The target was the phage gp6-like head-tail connector protein from Acinetobacter.

Target sequence: MSQFLTLEQVKLNLKVDHDEEDDLILSLIRAAFDAFEQETNRKLYEVGAVIPEDVLNGMIVTDSIIQGAHMLIGHWYKNRESVGTGTELPMATAWLWKKHRWVNT

Starting nanobody (VHH), numbered sequentially along the chain: QLQLVESGGGLVQAGGSLRLSCTASGSADEMGWFRQGPGKEREFVASIFWSLGNTYYVDSVKGRFTISRDNAKNTLYLQMNSLKSEDTAVYYCAADVWRRGRYSYHWGKGTRVTVSS

In silico complex, binder last:
């Protein structure tokens, strides 16, 4: 669910003024927040959501998460023809998301 | 290897301004600034995504710091206004290069900024 960023917000950030790539951009939005949850071991919830009591690693989305997502989507959008198997985040995304990591106890 | 050389650090009064520069030996996909204050971990300050020109800032510097670049001089800038004592740190120029599915991170040696009250 891409309730954390809208297609229009991302198109403005990417400076895209057409609809020809909407499906691609939507897939990048989904992938960015999936990457956040995988990298941090968090379950992400929108502002105003109630986190279920049995979800110990839940958190509400923050501005630093959104900025990191914009950066990651931008890198993927630019580099979509240079397909790689990279397992690392861009440096700004990596640092912005690092503090949200959840360590299971 | 991509080399990054910072300059422009110094002593400045609170409320003052300072401009940092970083000259790169080649191109990068993202360039930015990090800082490390006394006894603290290195933290992100600002970055610019090269191809799209988008800029990103940590919340504590939004409205006070501006990142920019001069392509002809291969130079990254950080304009720091309304400086506060908590901005005292060693400021590092940083870059990443995307190649063959990996980011290669590059760091300068740093330039010291001291904000006195």
């Amino acid at each position: 669910m891409s309730q954390f960023l809208t297609l229009e917000q991302v198109k403005l950030n990417l400076k895209v003024d057409h609809d020809e790539e909407d499906d691609l951009i939507l897939s990048l939005i989904r992938a960015a927040f999936d990457a956040f949850e995988q990298e941090t071991n968090r379950k992400l919830y929108e502002v105003g959501a109630v986190i279920p009591e049995d979800v110990l690693n839940g958190m509400i989305v923050t501005d630093s998460i959104i900025q990191g997502a914009h950066m990651l989507i931008g890198h993927w959008y630019k580099n979509r023809e240079s397909v790689g198997t990279g397992t690392e985040l861009p440096m700004a995304t990596a640092w912005l998301w690092k503090k949200h990591r959840w360590v299971n106890t | 290897q991509l080399q990054l050389v910072e300059s422009g650090g110094g002593l400045v009064q609170a409320g003052g301004s300072l401009r940092l520069s970083c000259t790169a030996s080649g191109s990068a996909d993202e360039m930015g600034w990090f800082r490390q204050g006394p006894g603290k971990e290195r933290e992100f300050v600002a970055s610019i995504f090269w191809s799209l020109g988008n800029t990103y800032y940590v919340d504590s510097v939004k409205g006070r710091f501006t990142i920019s670049r001069d392509n002809a001089k291969n130079t990254l800038y950080l304009q720091m206004n309304s400086l506060k004592s908590e901005d005292t740190a060693v400021y590092y120029c940083a870059a990443d290069v995307w190649r063959r599915g990996r980011y290669s991170y590059h760091w300068g040696k740093g330039t010291r900024v001291t904000v006195s009250s």

The structures and binding effects described here, however plausible, were computed rather than measured.

Trial 1 made the binder mutation Phe49Asp, and predicted affinity was higher. The phenylalanine had rested against target Met71, Gly74, His75 and Lys78. Aspartate traded that packing for a salt bridge with Lys78, suggesting that a complementary charge suited this spot better than a large hydrophobic ring. Among other adjustments, binder Trp98 gained contact with target His75. The mutation was kept.

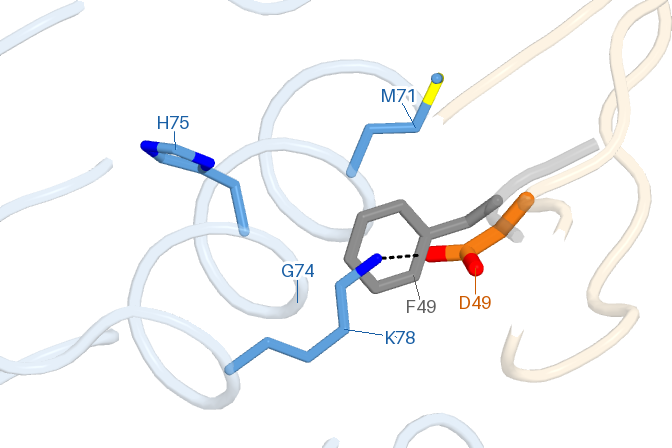
Phe49Asp beside target Met71, Gly74, His75 and Lys78, with the old side chain in gray, the new one in orange and target residues in blue. The close-ups each come from a single predicted structure, whose polar contacts are dashed; the discussion ignores those that don't recur across predictions.

In trial 2, Glu30Phe + Arg102His raised predicted affinity. Glu30 had touched target Met71 and Ala92 and hydrogen-bonded to the Met91 backbone, whereas Phe30 lay against Met71 and Pro90. A ring plausibly suited these nonpolar neighbours better than a carboxylate, which is costly to remove from water. Position 102 only grazed target Glu88 before and after, although its share of the effect could not be separated. Both mutations were carried forward.

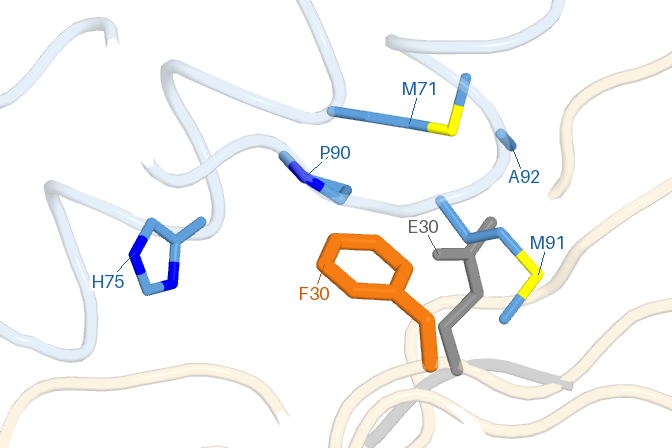
Glu30Phe with target Met71, His75, Pro90, Met91 and Ala92.

Trial 3 tested Leu52Pro + Asn54Tyr, for which predicted affinity was lower than for the best design so far. Leu52 had packed against target Leu14 and made a backbone hydrogen bond to Lys15; proline, which restricts the backbone and lacks an amide hydrogen, kept neither. Tyr54 spread across target Asn13, Leu14 and Lys15 and bonded to the backbone there, but lost the asparagine's bonds to the Asn13 and Lys15 side chains. Either loss could have mattered, and the pair was dropped.

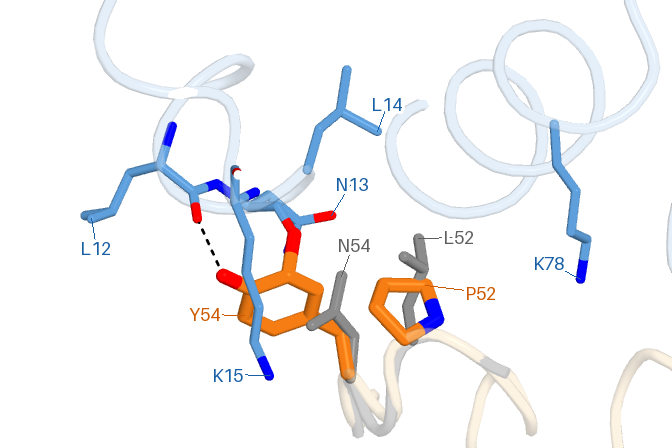
Leu52Pro + Asn54Tyr near target Asn13, Leu14, Lys15 and Lys78.

With Asp96Gly + Tyr103Leu in trial 4, predicted affinity was far lower. Asp96 had sat against target Pro90 and Met91 and hydrogen-bonded to the Met91 backbone. Tyr103 had covered target His75 and the Glu88 to Pro90 loop, with hydrogen bonds to His75 and Glu88. The variant could not be placed reliably on the target, so its contacts were unknown. Shrinking both residues probably removed much of the hold on that loop. Neither mutation was kept.

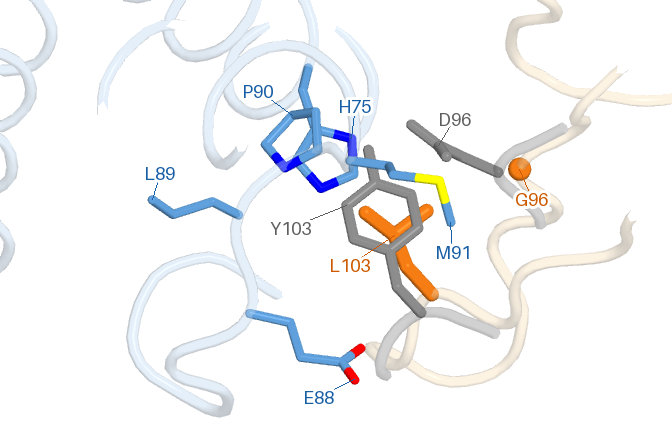
Asp96Gly + Tyr103Leu with target His75 and Glu88 through Met91.

Trial 5, Asp96Gly + His102Gln, also gave far lower predicted affinity and was set aside. Neither new residue kept a consistent contact with the target, and binder Tyr103 lost its hydrogen bond to target His75 and its packing on Glu88. Since His102 had hardly touched the target and both large drops shared Asp96Gly, the aspartate's hold on target Pro90 and Met91 seemed the likelier explanation, though it was not tested alone.

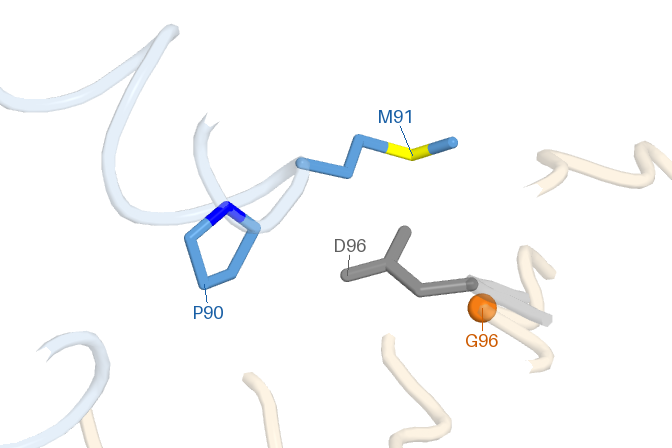
Asp96Gly next to target Pro90 and Met91.

Trial 6 introduced His102Tyr + Tyr103Trp, and predicted affinity came out higher. Position 102 still only brushed target Glu88. Trp103 covered the same target residues as the tyrosine, His75, Glu88, Leu89 and Pro90, giving up the hydrogen bond to His75 while bonding to the backbones of Glu88 and Leu89. The broader indole may have fitted this loop better, but the gain belonged to the pair. Both joined the best design so far.

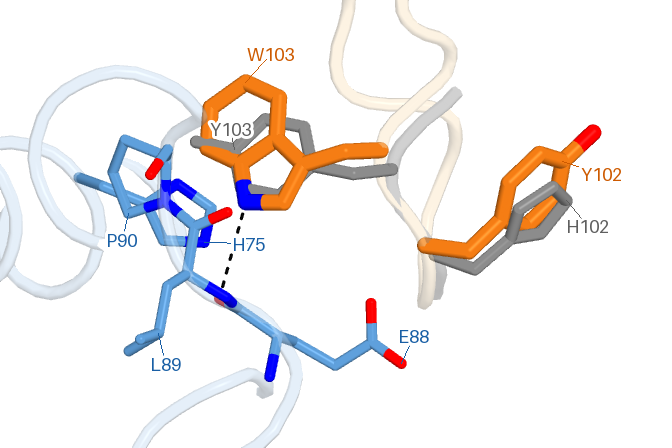
His102Tyr + Tyr103Trp with target His75, Glu88, Leu89 and Pro90.

Trp98Arg + Arg100Ile, in trial 7, left predicted affinity far lower. Trp98 had lain across target His75, Asn79, Ser82 and Glu88. Arginine kept the His75 contact and formed salt bridges with Glu81 and Glu88, while binder Trp103 lost its bond to the target Leu89 backbone. Position 100 had no lasting contact in either form. The new charge pairs apparently could not replace the broad aromatic packing, though an indirect effect of Ile100 remained possible. Both were discarded.

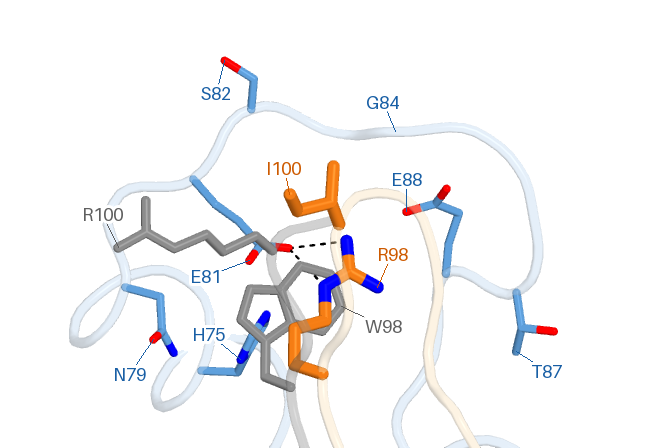
Trp98Arg + Arg100Ile with target His75, Asn79, Glu81, Ser82 and Glu88.

Trial 8 combined Asn54Ser + Trp98Tyr, with predicted affinity essentially unchanged. Ser54 retained the hydrogen bond to the target Asn13 backbone but not those to the Asn13 and Lys15 side chains. Tyr98 still met target His75 and Ser82, without reaching Asn79 or Glu88. Either both smaller residues were tolerated or their effects cancelled. The best design so far stayed as it was.

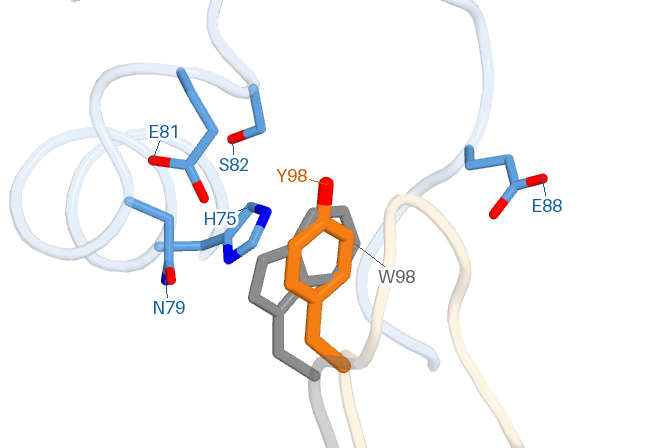
Trp98Tyr among target His75, Asn79, Glu81, Ser82 and Glu88.

For Tyr56His + His106Arg, trial 9, predicted affinity was lower. Tyr56 had hydrogen-bonded to target Asn13 and packed against Gln67, His70 and Met71; histidine reached only Met71. Arg106 lost the histidine's faint contact with target Met91, and the neighbouring binder Tyr105 lost its bond to the target Leu89 backbone. The cost could have arisen at either site, and neither mutation was retained.

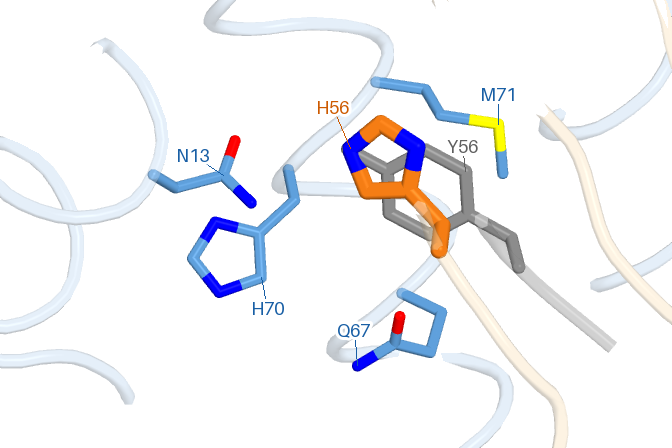
Tyr56His with target Asn13, Gln67, His70 and Met71.

Trial 10, Asn54Thr + Tyr105Ile, lowered predicted affinity as well. Threonine touched target Asn13 but made none of the asparagine's hydrogen bonds. Isoleucine kept the tyrosine's contact with target Met91 but, having no hydroxyl, could not supply its bond to the Leu89 backbone. Packing alone seemed a poor substitute for polar contacts at one or both positions, and the pair was left behind.

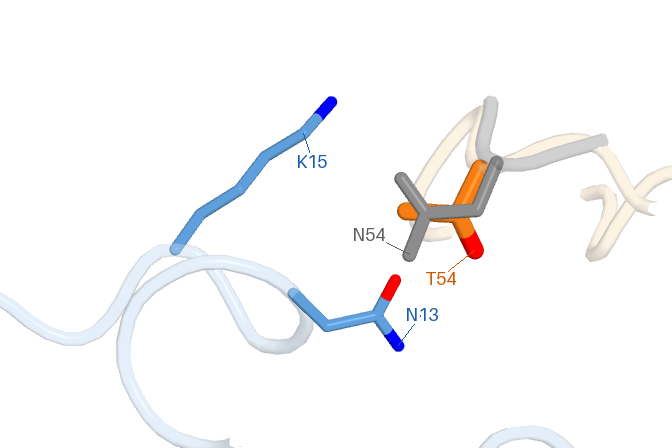
Asn54Thr beside target Asn13 and Lys15.

In trial 11, Phe30Tyr + Tyr105Trp gave lower predicted affinity and was not kept. Tyr30 stayed on target Met71 and added a hydrogen bond to its backbone, but lost contact with Pro90. Trp105 extended from target Met91 onto Ala94 and Trp95 while giving up the bond to the Leu89 backbone. Both mutations thus loosened contact with the same target loop, which may have outweighed what the larger side chains added.

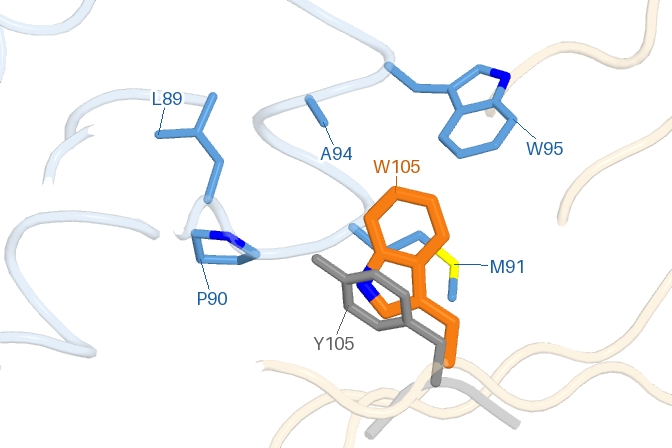
Tyr105Trp with target Leu89, Pro90, Met91, Ala94 and Trp95.

Trial 12 tried Arg100Tyr + Tyr102Gln, and predicted affinity stayed about level. Position 100 remained without a stable target contact, and position 102 still only skimmed target Glu88, consistent with a tolerant edge of the interface. Binder Trp103 lost its bond to the target Leu89 backbone at no evident cost. The mutations were not adopted.

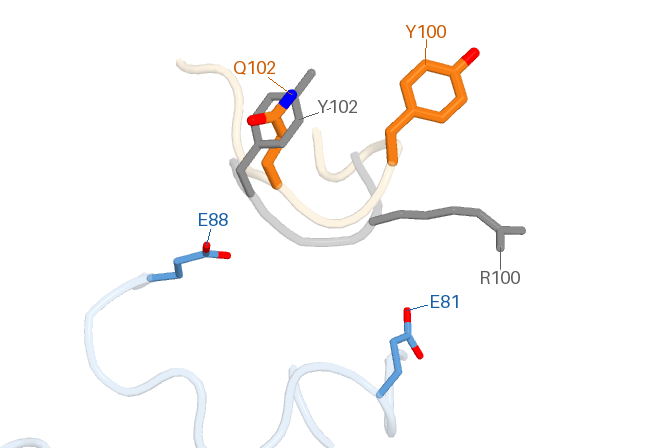
Arg100Tyr + Tyr102Gln with target Glu81 and Glu88.

Tyr56His + Gly101Arg made no appreciable difference to predicted affinity in trial 13. This time His56 preserved the packing on target Gln67, His70 and Met71, although the hydrogen bond to Asn13 was gone. Position 101 had only marginal contact with target Glu88 either way. Compared with trial 9, this suggested that the drop there came from His106Arg or the lost packing, unless Arg101 was compensating here. The best design so far was unchanged.

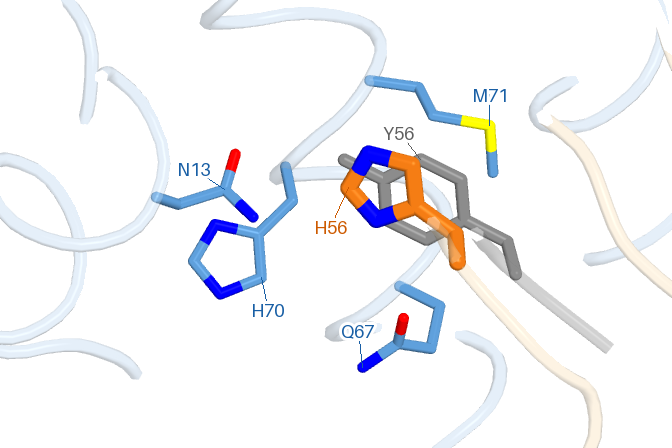
Tyr56His alongside target Asn13, Gln67, His70 and Met71.

Trial 14 paired Asn54Ser + Gly101Ala, and predicted affinity was higher. As in trial 8, serine kept only the hydrogen bond to the target Asn13 backbone, and alanine, like glycine, scarcely reached target Glu88. Elsewhere, binder Phe34, Arg42 and Leu52 gained packing on target Ala92, Trp95 and Lys78, respectively. Contacts at the mutated positions did not explain the gain; a small shift in seating or a stiffer binder loop might have contributed. Both mutations were carried forward.

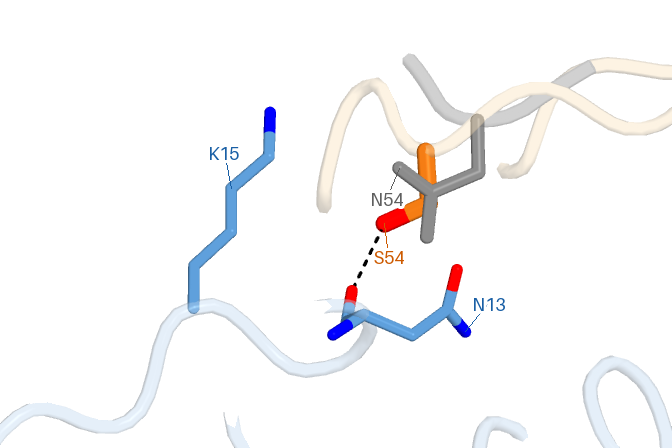
Asn54Ser next to target Asn13 and Lys15.

With Ser54Asn + Tyr105Pro in trial 15, predicted affinity fell. The restored asparagine regained a hydrogen bond to target Lys15 and packed on Asn13. Proline kept contact with target Met91 but lost Pro90 and the bond to the Leu89 backbone, and binder Phe34 and Ala94 came away from target Ala92 and Met91, respectively. Losing the tyrosine was a plausible cause, though undoing Ser54 could also have counted. The pair was dropped.

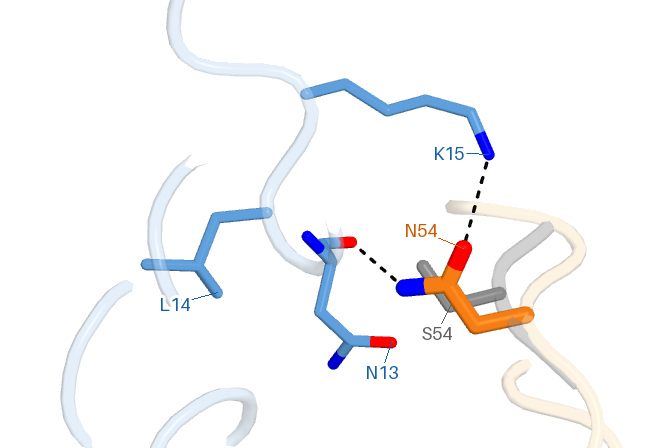
Ser54Asn with target Asn13, Leu14 and Lys15.

Trial 16 made Ser51Tyr + Tyr105Phe, and the result was lower predicted affinity. Ser51 had hydrogen-bonded to target Lys78, whereas the bulkier tyrosine found no consistent partner. Phe105, lacking only the hydroxyl, stayed on target Met91 but lost Pro90 and the Leu89 backbone bond. Binder Phe34, Ala94 and Trp107 also lost their packing on target Met91. Either missing hydroxyl contact might have helped seat the binder, and neither mutation was kept.

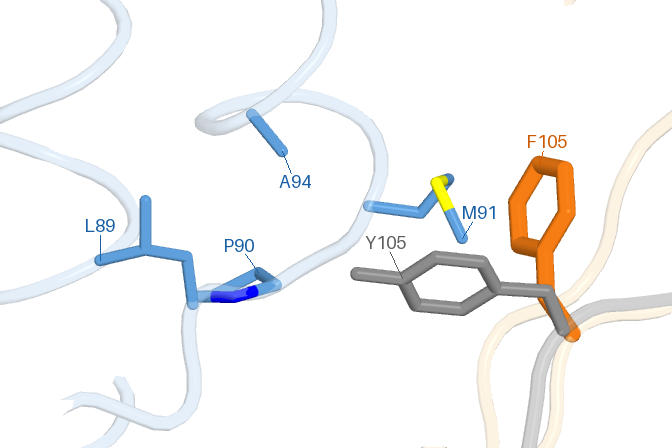
Tyr105Phe with target Leu89, Pro90, Met91 and Ala94.

The best design overall came from trial 14 and differed from the start by Glu30Phe + Phe49Asp + Asn54Ser + Gly101Ala + Arg102Tyr + Tyr103Trp. Its predicted affinity was far higher than that of the start, and its interface was modelled with confidence.

Final sequence: QLQLVESGGGLVQAGGSLRLSCTASGSADFMGWFRQGPGKEREFVASIDWSLGSTYYVDSVKGRFTISRDNAKNTLYLQMNSLKSEDTAVYYCAADVWRRAYWSYHWGKGTRVTVSS

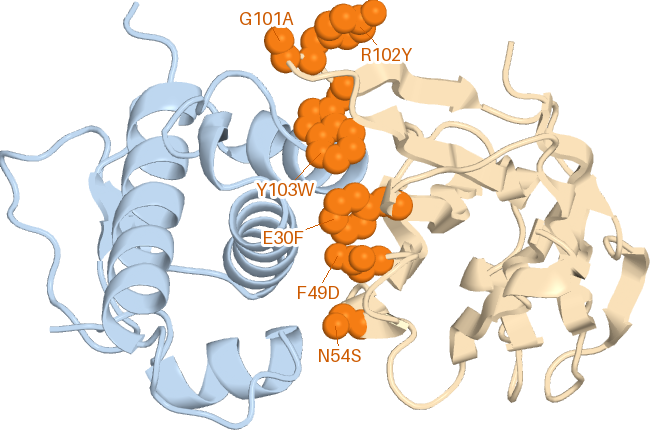
The whole final complex, with the target in pale blue, the binder in pale orange and the side chains that differ from the start as orange spheres.

Taken together, the predictions favored a binder that covered the target's Glu88 to Met91 stretch and hydrogen-bonded to its backbone, using Asp96, Trp103 and Tyr105. Around these, they favored aromatic packing: binder Phe30 on target Met71 and Pro90, a ring at binder position 98 on target His75 and Ser82, and binder Tyr56 along target Gln67, His70 and Met71. Binder Phe34, Phe44 and Trp107 covered the hydrophobic target surface from Met91 to Leu96 but were never varied. Facing target Lys78, the preference was for polar partners, namely Ser51 and the acidic Asp49, the only substitution tested alone. Serine at binder position 54 was enough to reach the target Asn13 backbone, and binder positions 100 to 102 appeared tolerant.

The predictions disfavored variants with glycine at binder position 96 or arginine at 98 most strongly. They also went against proline at 52 combined with tyrosine at 54, and against every variant that replaced Tyr105, though each of these carried a second mutation. Added bulk or new salt bridges tended not to raise predicted affinity when they came at the expense of the hold on the target loop.